The target is a PqqD family protein from Chromatiales.

Target sequence: MCMPLSPSTLLQLHTDIRQTRVSDEGIILRQEDGEILVVNEVAIRFVELIDGNRNLDELTDILLQEYKVDRSTLADDLAEYASELISHNVLSITAS

Starting binder sequence: QKEYEDENRYDPDSYSESAKRALRFLREYKKKLKGKEFIKLSDYLKAMYEHVKNEKDPKIRKRMEKGELVGLKMLAKNLGVEIEN

Co-folded model of the target and the binder:
């Protein structure tokens, strides 16, 4: 079940998530079930920026400084991607 | 101010190359799984060890042991996973 994600909601990695970057790609590990996901450059950068003190709007603004894309496109893509990662227990919502 | 280069010493690019080789194998393995997003790490490890074991040319197998397997161990260490020998 996919819940709507507010751009003002703080994001945090689940405590059992590990990640590593290899060149312009990344690997995300879910320790509880031992599963990994290979992610692209934008995805691993997005995850690296999640520190428990940033919401989607803030993450979008940071990535806009690093990538050439219009804000509405990036914001929509990040909201969809964050919702997907929440549904897979990679991200969680931090109380704002 | 003499700097010495040791051909047996890992440098950042050489270490990164081993990890890239391990990641390339993971991407090829993922293709065989028809694009499943999440893959069991244990299955990937088993597939890598079997890939190396099944290489018939001993020189190529040794290169895999120094390349892909070293990269795999480095990735596991960076992810905080213990790998047995």
């Amino acid at each position: 079940m996919c819940m709507p994600l507010s751009p003002s909601t703080l994001l945090q990695l689940h405590t059992d998530i590990r990640q590593t970057r290899v060149s312009d790609e990344g690997i995300i590990l879910r320790q509880e079930d031992g599963e990994i996901l290979v992610v692209n450059e934008v995805a691993i950068r997005f995850v690296e920026l999640i520190d428990g003190n940033r919401n989607l709007d803030e993450l979008t603004d940071i990535l806009l400084q690093e990538y050439k894309v219009d804000r509405s496109t990036l914001a929509d893509d990040l909201a969809e991607y964050a919702s997907e990662l929440i549904s897979h227990n990679v991200l969680s919502i931090t109380a704002s | 101010q003499k700097e010495y280069e040791d051909e047996n010493r890992y440098d950042p690019d050489s270490y990164s190359e081993s990890a890239k080789r391990a990641l390339r194998f993971l991407r090829e393995y993922k293709k065989k799984l028809k694009g499943k997003e999440f893959i069991k790490l244990s299955d990937y490890l088993k597939a890598m060890y079997e890939h190396v074991k099944n290489e018939k040319d001993p020189k190529i197998r040794k290169r895999m042991e120094k390349g892909e397997l070293v990269g795999l161990k480095m990735l596991a260490k960076n992810l905080g996973v213990e790998i047995e020998n």

Every structure and every effect on binding described here is a computer's prediction, not a measurement.

## Positions 19 and 79

The binder's Ala19 rests on target Val22, and its Leu79 on target Arg18, Gln19, Thr20 and Leu29. What do Ala19→Gly and Leu79→Met do?

They are expected to hurt badly, leaving no reliable placement on the target. Glycine may loosen the helix, and flexible methionine may fit less snugly.

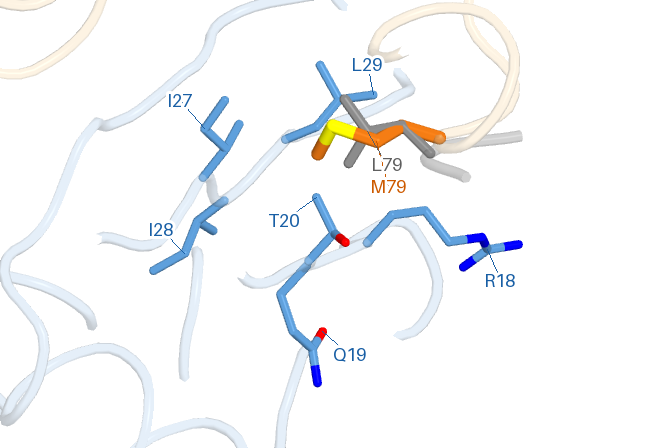
Leu79→Met near target Arg18, Thr20 and Leu29, with the old side chain gray, the new one orange and the target blue. These views use one predicted model apiece and draw its polar contacts as dashes; only those that persist from model to model count as bonds in the text.

## Positions 20, 37 and 38

Binder Lys20 grazes target Val22 and Ser23, Glu37 sits near the like-charged target Glu84, and Phe38 lies against target Arg30, Glu35, Leu37, His88 and Val90. How do Lys20→Gly, Glu37→Leu and Phe38→Tyr fare?

The variant is far inferior by the score. Its docking is uncertain, so contacts cannot identify the cause.

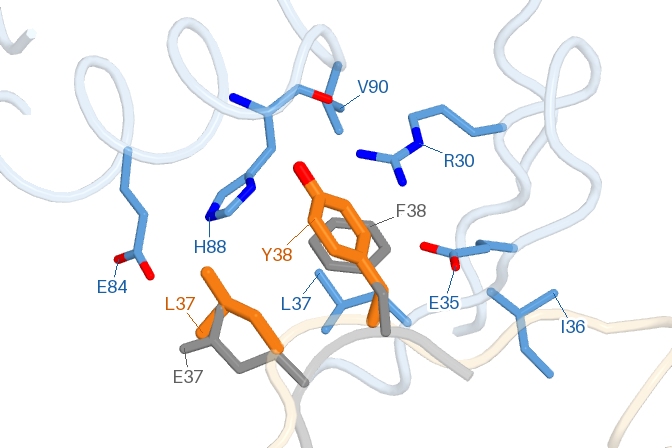
Phe38→Tyr and Glu37→Leu, overlaid on the baseline pose, near target Leu37, Glu84 and His88.

## Positions 23, 39 and 41

Binder Leu23 covers target Val22, Glu25, Ile27 and Val38. Ile39 and Leu41 form backbone hydrogen bonds with target Ile36 and Gly34, respectively, and Leu41 also leans on that isoleucine. What about Leu23→Trp, Ile39→Lys and Leu41→Thr?

Expect them to hurt greatly: no convincing complex emerges. Tryptophan may crowd its site, while threonine offers less nonpolar surface than leucine.

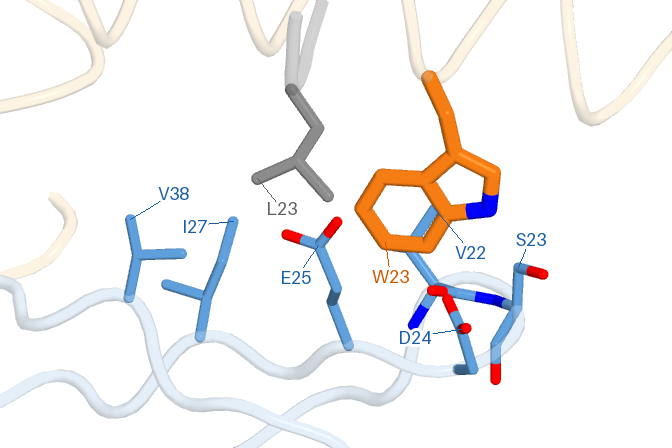
Leu23→Trp, overlaid on the baseline pose, near target Val22, Ile27 and Val38.

## Positions 23 and 44

Binder Leu23 covers the patch around target Val22 and Ile27, while Tyr44 brushes target Ile36. What follows from Leu23→Ala and Tyr44→Phe?

By the score, the result is much inferior. Ala23 reaches only target Val22, Phe44 makes no lasting contact, and binder Leu26 loses target Ile36. Despite small gains elsewhere, the nonpolar patch is probably underfilled.

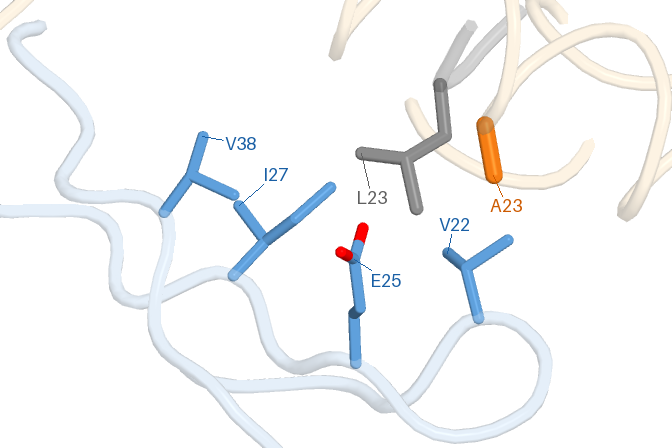
Leu23→Ala near target Val22, Glu25, Ile27 and Val38.

## Positions 75 and 79

Binder Leu75 touches target Ile27, and Leu79 lies along target Arg18 to Thr20 and Leu29. How do Leu75→Glu and Leu79→Ile work out?

The pair is expected to hurt severely, and the binder finds no dependable position. Burying a charge against isoleucine is a plausible cost, as is changing the shape at 79.

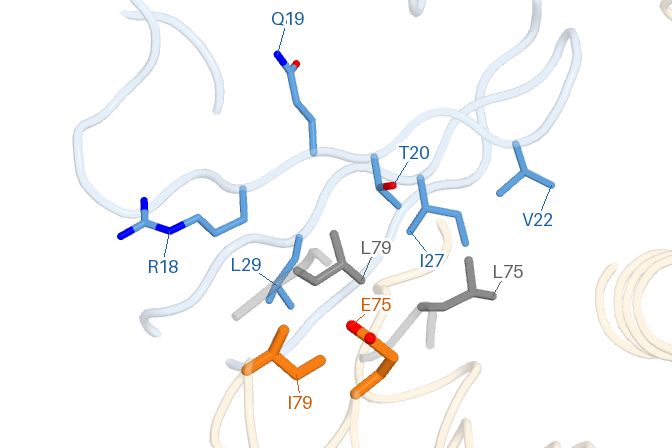
Leu79→Ile and Leu75→Glu, overlaid on the baseline pose, near target Thr20, Ile27 and Leu29.

## Positions 15 and 37

Binder Tyr15 has no stable contact, and Glu37 is close to target Glu84. What do Tyr15→Asn and Glu37→Asp bring?

This variant is superior by the score and becomes the baseline. Asn15 grazes target Ser23, and binder Phe38 adds target Ile36. Asp37 still faces a like charge, so the gain may come from subtler packing; neither swap can claim it alone.

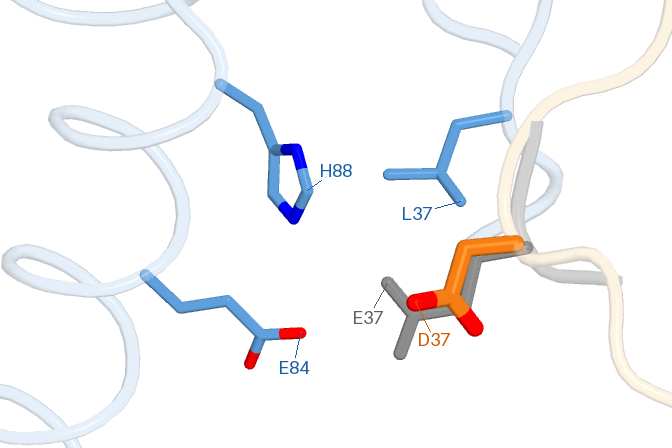
Glu37→Asp near target Leu37, Glu84 and His88.

## Positions 40, 42 and 61

Binder Lys40 hydrogen-bonds to the backbone of target Asp33 and touches target Glu35, while Ser42 and Arg61 make no regular contact. What happens with Lys40→Pro, Ser42→Lys and Arg61→Lys?

They are expected to hurt. Pro40 keeps target Glu35 but loses the hydrogen bond, and the new lysines hold nothing. The binder shifts, trading contacts around target Ile36 and Thr20 for others, which may explain the decline.

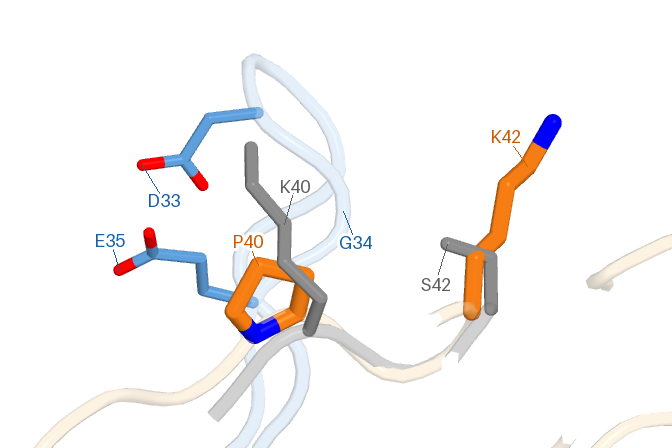
Lys40→Pro and Ser42→Lys near target Asp33, Gly34 and Glu35.

## Positions 27, 40 and 75

Binder Arg27 forms a salt bridge with target Glu25, Lys40 contacts target Asp33 and Glu35, and Leu75 meets target Ile27. What about Arg27→Lys, Lys40→Pro and Leu75→Ile?

Together they are expected to help, and all three enter the baseline. Lys27 keeps the bridge and adds target Val38, while Ile75 spans target Val22 and Ile27. That extra nonpolar coverage may outweigh the hydrogen bond missing at Pro40 and the packing lost at binder Leu26 and Ile39.

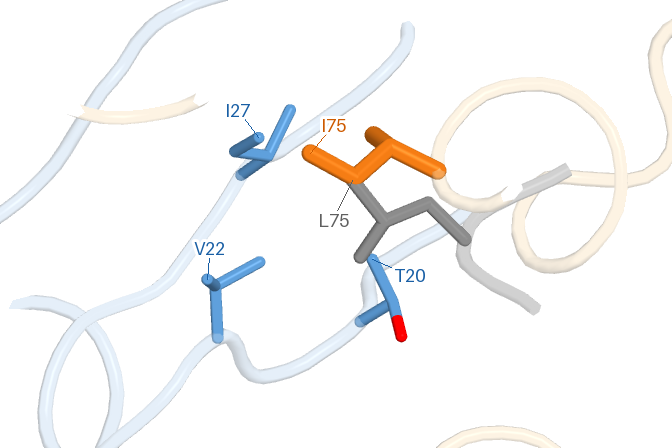
Leu75→Ile near target Thr20, Val22 and Ile27.

## Positions 3, 19 and 38

Binder Glu3 has no persistent contact, Ala19 now just brushes target Val22, and Phe38 nestles among target residues including Leu37, His88 and Val90. How do Glu3→Met, Ala19→Glu and Phe38→Ser fare?

The score rates them far inferior. Contacts at 3 and 19 are unchanged, but Ser38 holds only target Glu35, and the binder moves. Its new hydrogen bond there probably cannot replace a buried ring.

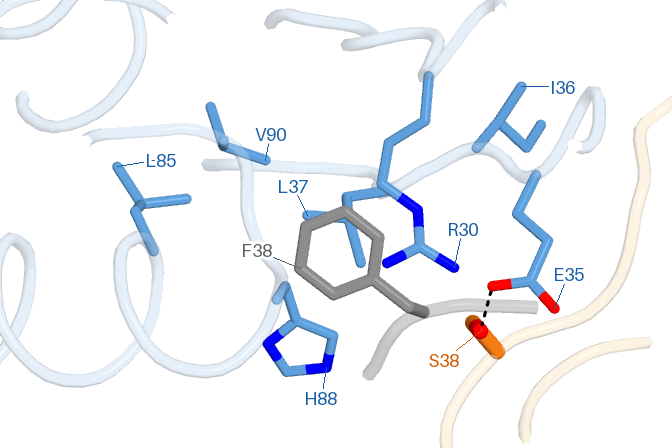
Phe38→Ser near target Glu35, Leu37, His88 and Val90.

## Positions 37 and 75

Binder Asp37 lies near target Glu84, and Ile75 sits on target Val22 and Ile27. What do Asp37→Lys and Ile75→Phe do?

The combination is expected to hurt. Lys37 gains a salt bridge to target Glu84 and Phe75 keeps the same partners, yet the pose changes. Perhaps the larger ring displaces the binder; an added charge pair does not guarantee a better design.

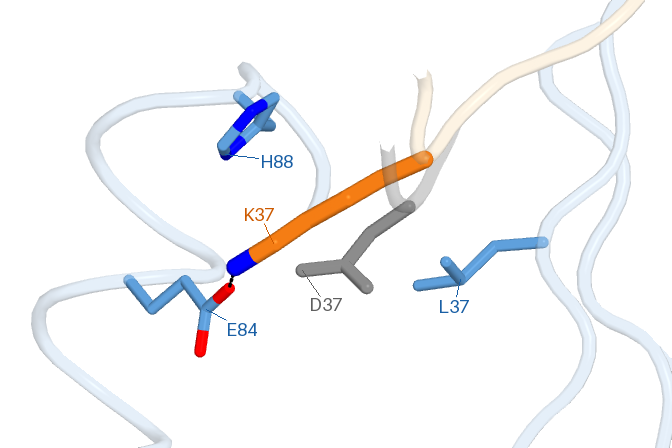
Asp37→Lys near target Leu37, Glu84 and His88.

## Positions 23, 40 and 41

Binder Leu23 touches target Val22 and Glu25, Pro40 touches target Glu35, and Leu41 holds target Gly34 and Ile36. What comes of Leu23→Lys, Pro40→Lys and Leu41→Asn?

This set is markedly inferior by the score, with no trustworthy arrangement of the chains. Replacing two interface leucines with polar residues likely sacrifices hydrophobic burial.

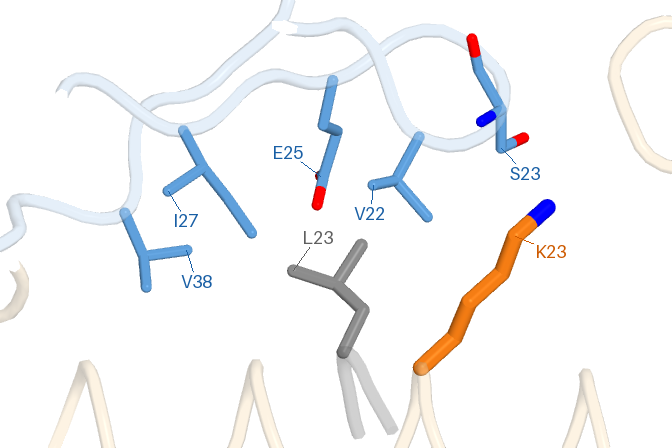
Leu23→Lys, overlaid on the baseline pose, near target Val22, Glu25 and Ile27.

## Positions 40 and 62

Binder Pro40 rests against target Glu35, while Lys62 has no consistent partner. How do Pro40→Lys and Lys62→Glu compare?

They are expected to make little difference, and the baseline stands. Lys40 regains its hydrogen bond to target Asp33, and Glu62 stays unengaged. That bond appears optional.

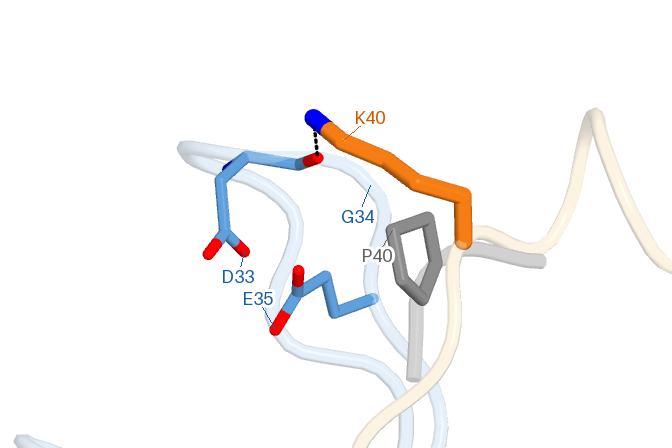
Pro40→Lys near target Asp33, Gly34 and Glu35.

## Positions 23, 44 and 79

Binder Leu23 meets target Val22 and Glu25, Tyr44 now leans on target Ile36, and Leu79 covers target Arg18 to Thr20 and Leu29. What about Leu23→Ile, Tyr44→Leu and Leu79→Phe?

The expectation is that they hurt a great deal. Ile23 trades target Glu25 for Ile27, and Leu44 hardly reaches target Ile36. Phe79 adds target Ile27 and a backbone hydrogen bond to target Arg18, but the binder shifts, losing contacts at Lys20 and Asn78. Shape seems to matter even among nonpolar residues.

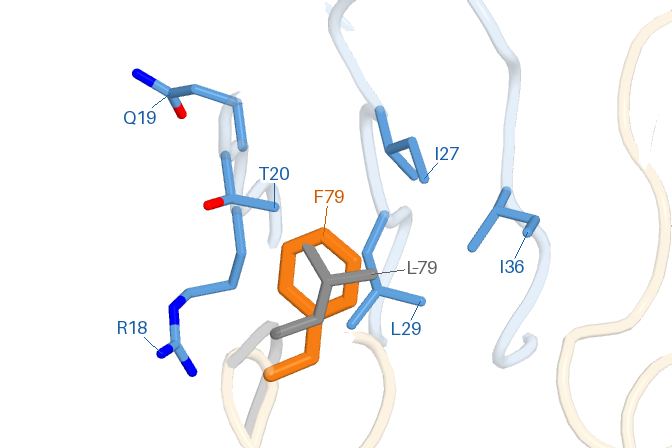
Leu79→Phe near target Arg18, Thr20, Ile27 and Leu29.

## Positions 37 and 39

Binder Asp37 neighbors target Glu84, and Ile39 pairs its backbone with target Ile36. What follows from Asp37→Glu and Ile39→Tyr?

By the score it is roughly a tie, so neither is kept. Glu37 makes only glancing contacts, and binder Lys36 gains a salt bridge with target Glu35. Tyr39 preserves the backbone bond, which presumably depends little on the side chain.

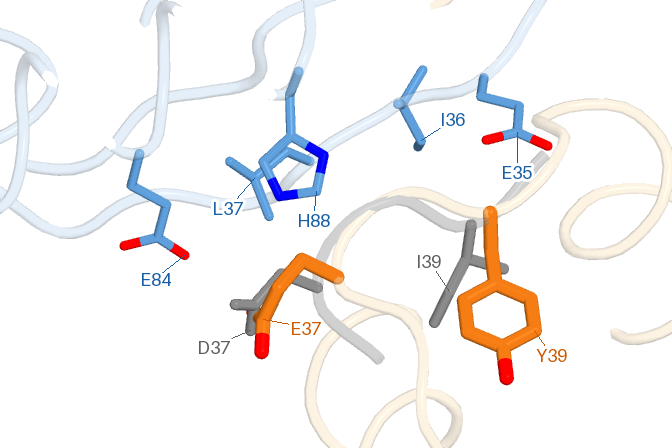
Asp37→Glu and Ile39→Tyr near target Ile36, Leu37 and Glu84.

## Positions 38 and 75

Binder Phe38 fills the site around target Leu37, His88 and Val90, and Ile75 covers target Val22 and Ile27. How do Phe38→Lys and Ile75→Phe work out?

They are expected to hurt heavily, and the complex is no longer well defined. A flexible, charged chain probably substitutes poorly for the ring at 38, though Phe75 may contribute.

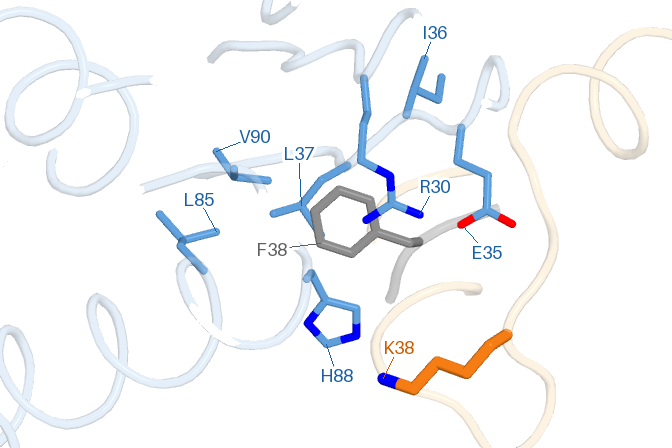
Phe38→Lys, overlaid on the baseline pose, near target Leu37, His88 and Val90.

## Positions 37, 38 and 40

Binder Asp37 is near target Glu84, Phe38 sits by target Leu37 and His88, and Pro40 touches target Glu35. What do Asp37→Glu, Phe38→Tyr and Pro40→Lys bring?

Little change is expected, and the baseline stays. Glu37 touches lightly, and Lys40 again bonds to target Asp33. Tyr38 loses target Ile36 and Val90 but keeps the ring's other partners, suggesting that tyrosine alone did not sink the earlier variant containing it.

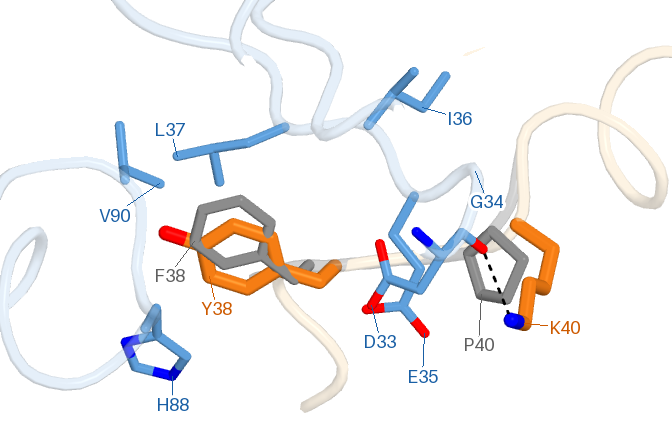
Phe38→Tyr and Pro40→Lys near target Asp33, Glu35, Leu37 and His88.

## Positions 37, 78 and 79

Binder Asp37 faces target Glu84, Asn78 touches target Thr20, and Leu79 spans target Arg18 to Thr20 and Leu29. What happens with Asp37→Glu, Asn78→Val and Leu79→Pro?

The outcome is far inferior by the score. The binder shifts, Val78 moves onto target Arg18 and Leu29, and Pro79 only skims target Arg18 and Gln31. Proline likely distorts the helix while giving up leucine's packing.

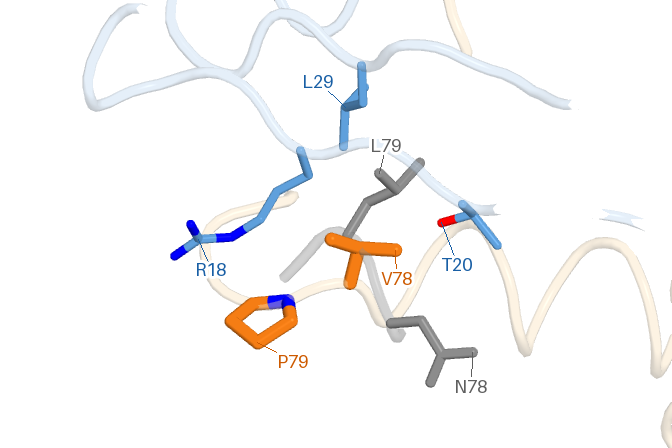
Leu79→Pro and Asn78→Val near target Arg18, Thr20 and Leu29, with the old binder overlaid on the new pose.

## Positions 37 and 38

Binder Asp37 lies beside target Glu84, and Phe38 is surrounded by target residues including Arg30, Leu37 and His88. What about Asp37→Lys and Phe38→Lys?

These swaps are expected to hurt sharply, yielding no credible docking. Losing the ring is again the likely problem, perhaps worsened by positive charge near target Arg30.

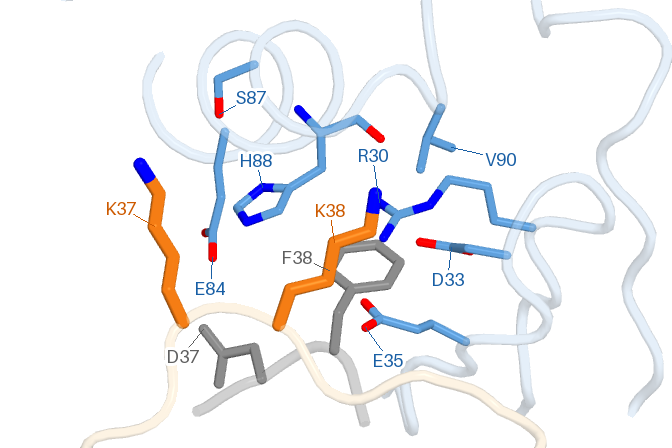
Phe38→Lys and Asp37→Lys, overlaid on the baseline pose, near target Arg30, Glu84 and His88.

## Positions 3 and 78

Binder Glu3 has no lasting contact, and Asn78 rests on target Thr20. How do Glu3→Tyr and Asn78→Thr fare?

The score puts them about level with the baseline, which is retained. Tyr3 finds no partner and Thr78 only brushes target Thr20, so that contact seems minor.

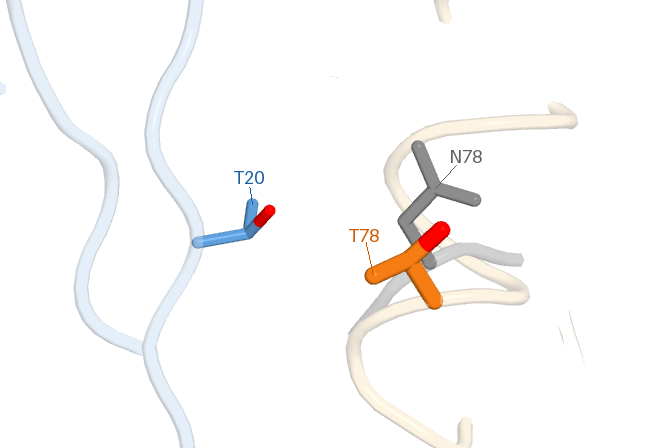
Asn78→Thr beside target Thr20.

## What this target wants

The best design carries Tyr15→Asn, Arg27→Lys, Glu37→Asp, Lys40→Pro and Leu75→Ile. It is far superior to the start by the score, with a confidently predicted interface.

Final binder sequence: QKEYEDENRYDPDSNSESAKRALRFLKEYKKKLKGKDFIPLSDYLKAMYEHVKNEKDPKIRKRMEKGELVGLKMIAKNLGVEIEN

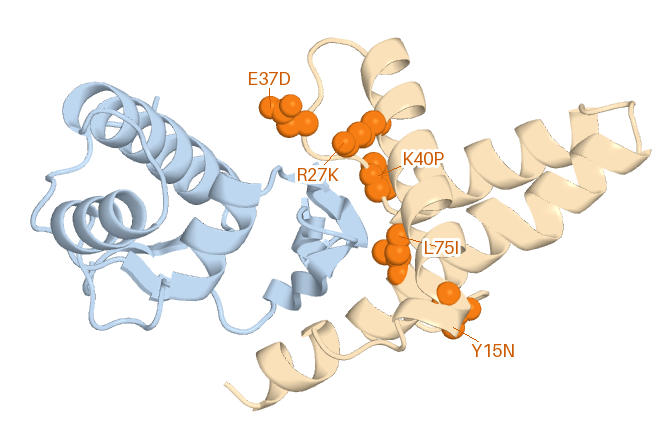
The final complex, with the target pale blue, the binder pale orange and side chains changed from the start as orange spheres.

The predictions favor an aromatic ring at binder position 38, phenylalanine or tyrosine, against target Leu37 and His88. They favor leucine at 23, 41 and 79, on target Val22, Ile36 and Leu29 respectively, and a medium-sized aliphatic residue at 75, against target Ile27. The best design also keeps a positive residue at 27 for target Glu25, Tyr44 on target Ile36, and backbone bonds from 39 and 41. Position 40 accepts lysine or proline, and 37 either acid.

Because swaps came in groups, individual blame is tentative. Still, the predictions argue against small or charged residues at 38, any of the tested replacements for the three leucines, charge or extra bulk at 75, and glycine or proline in the contacting helices.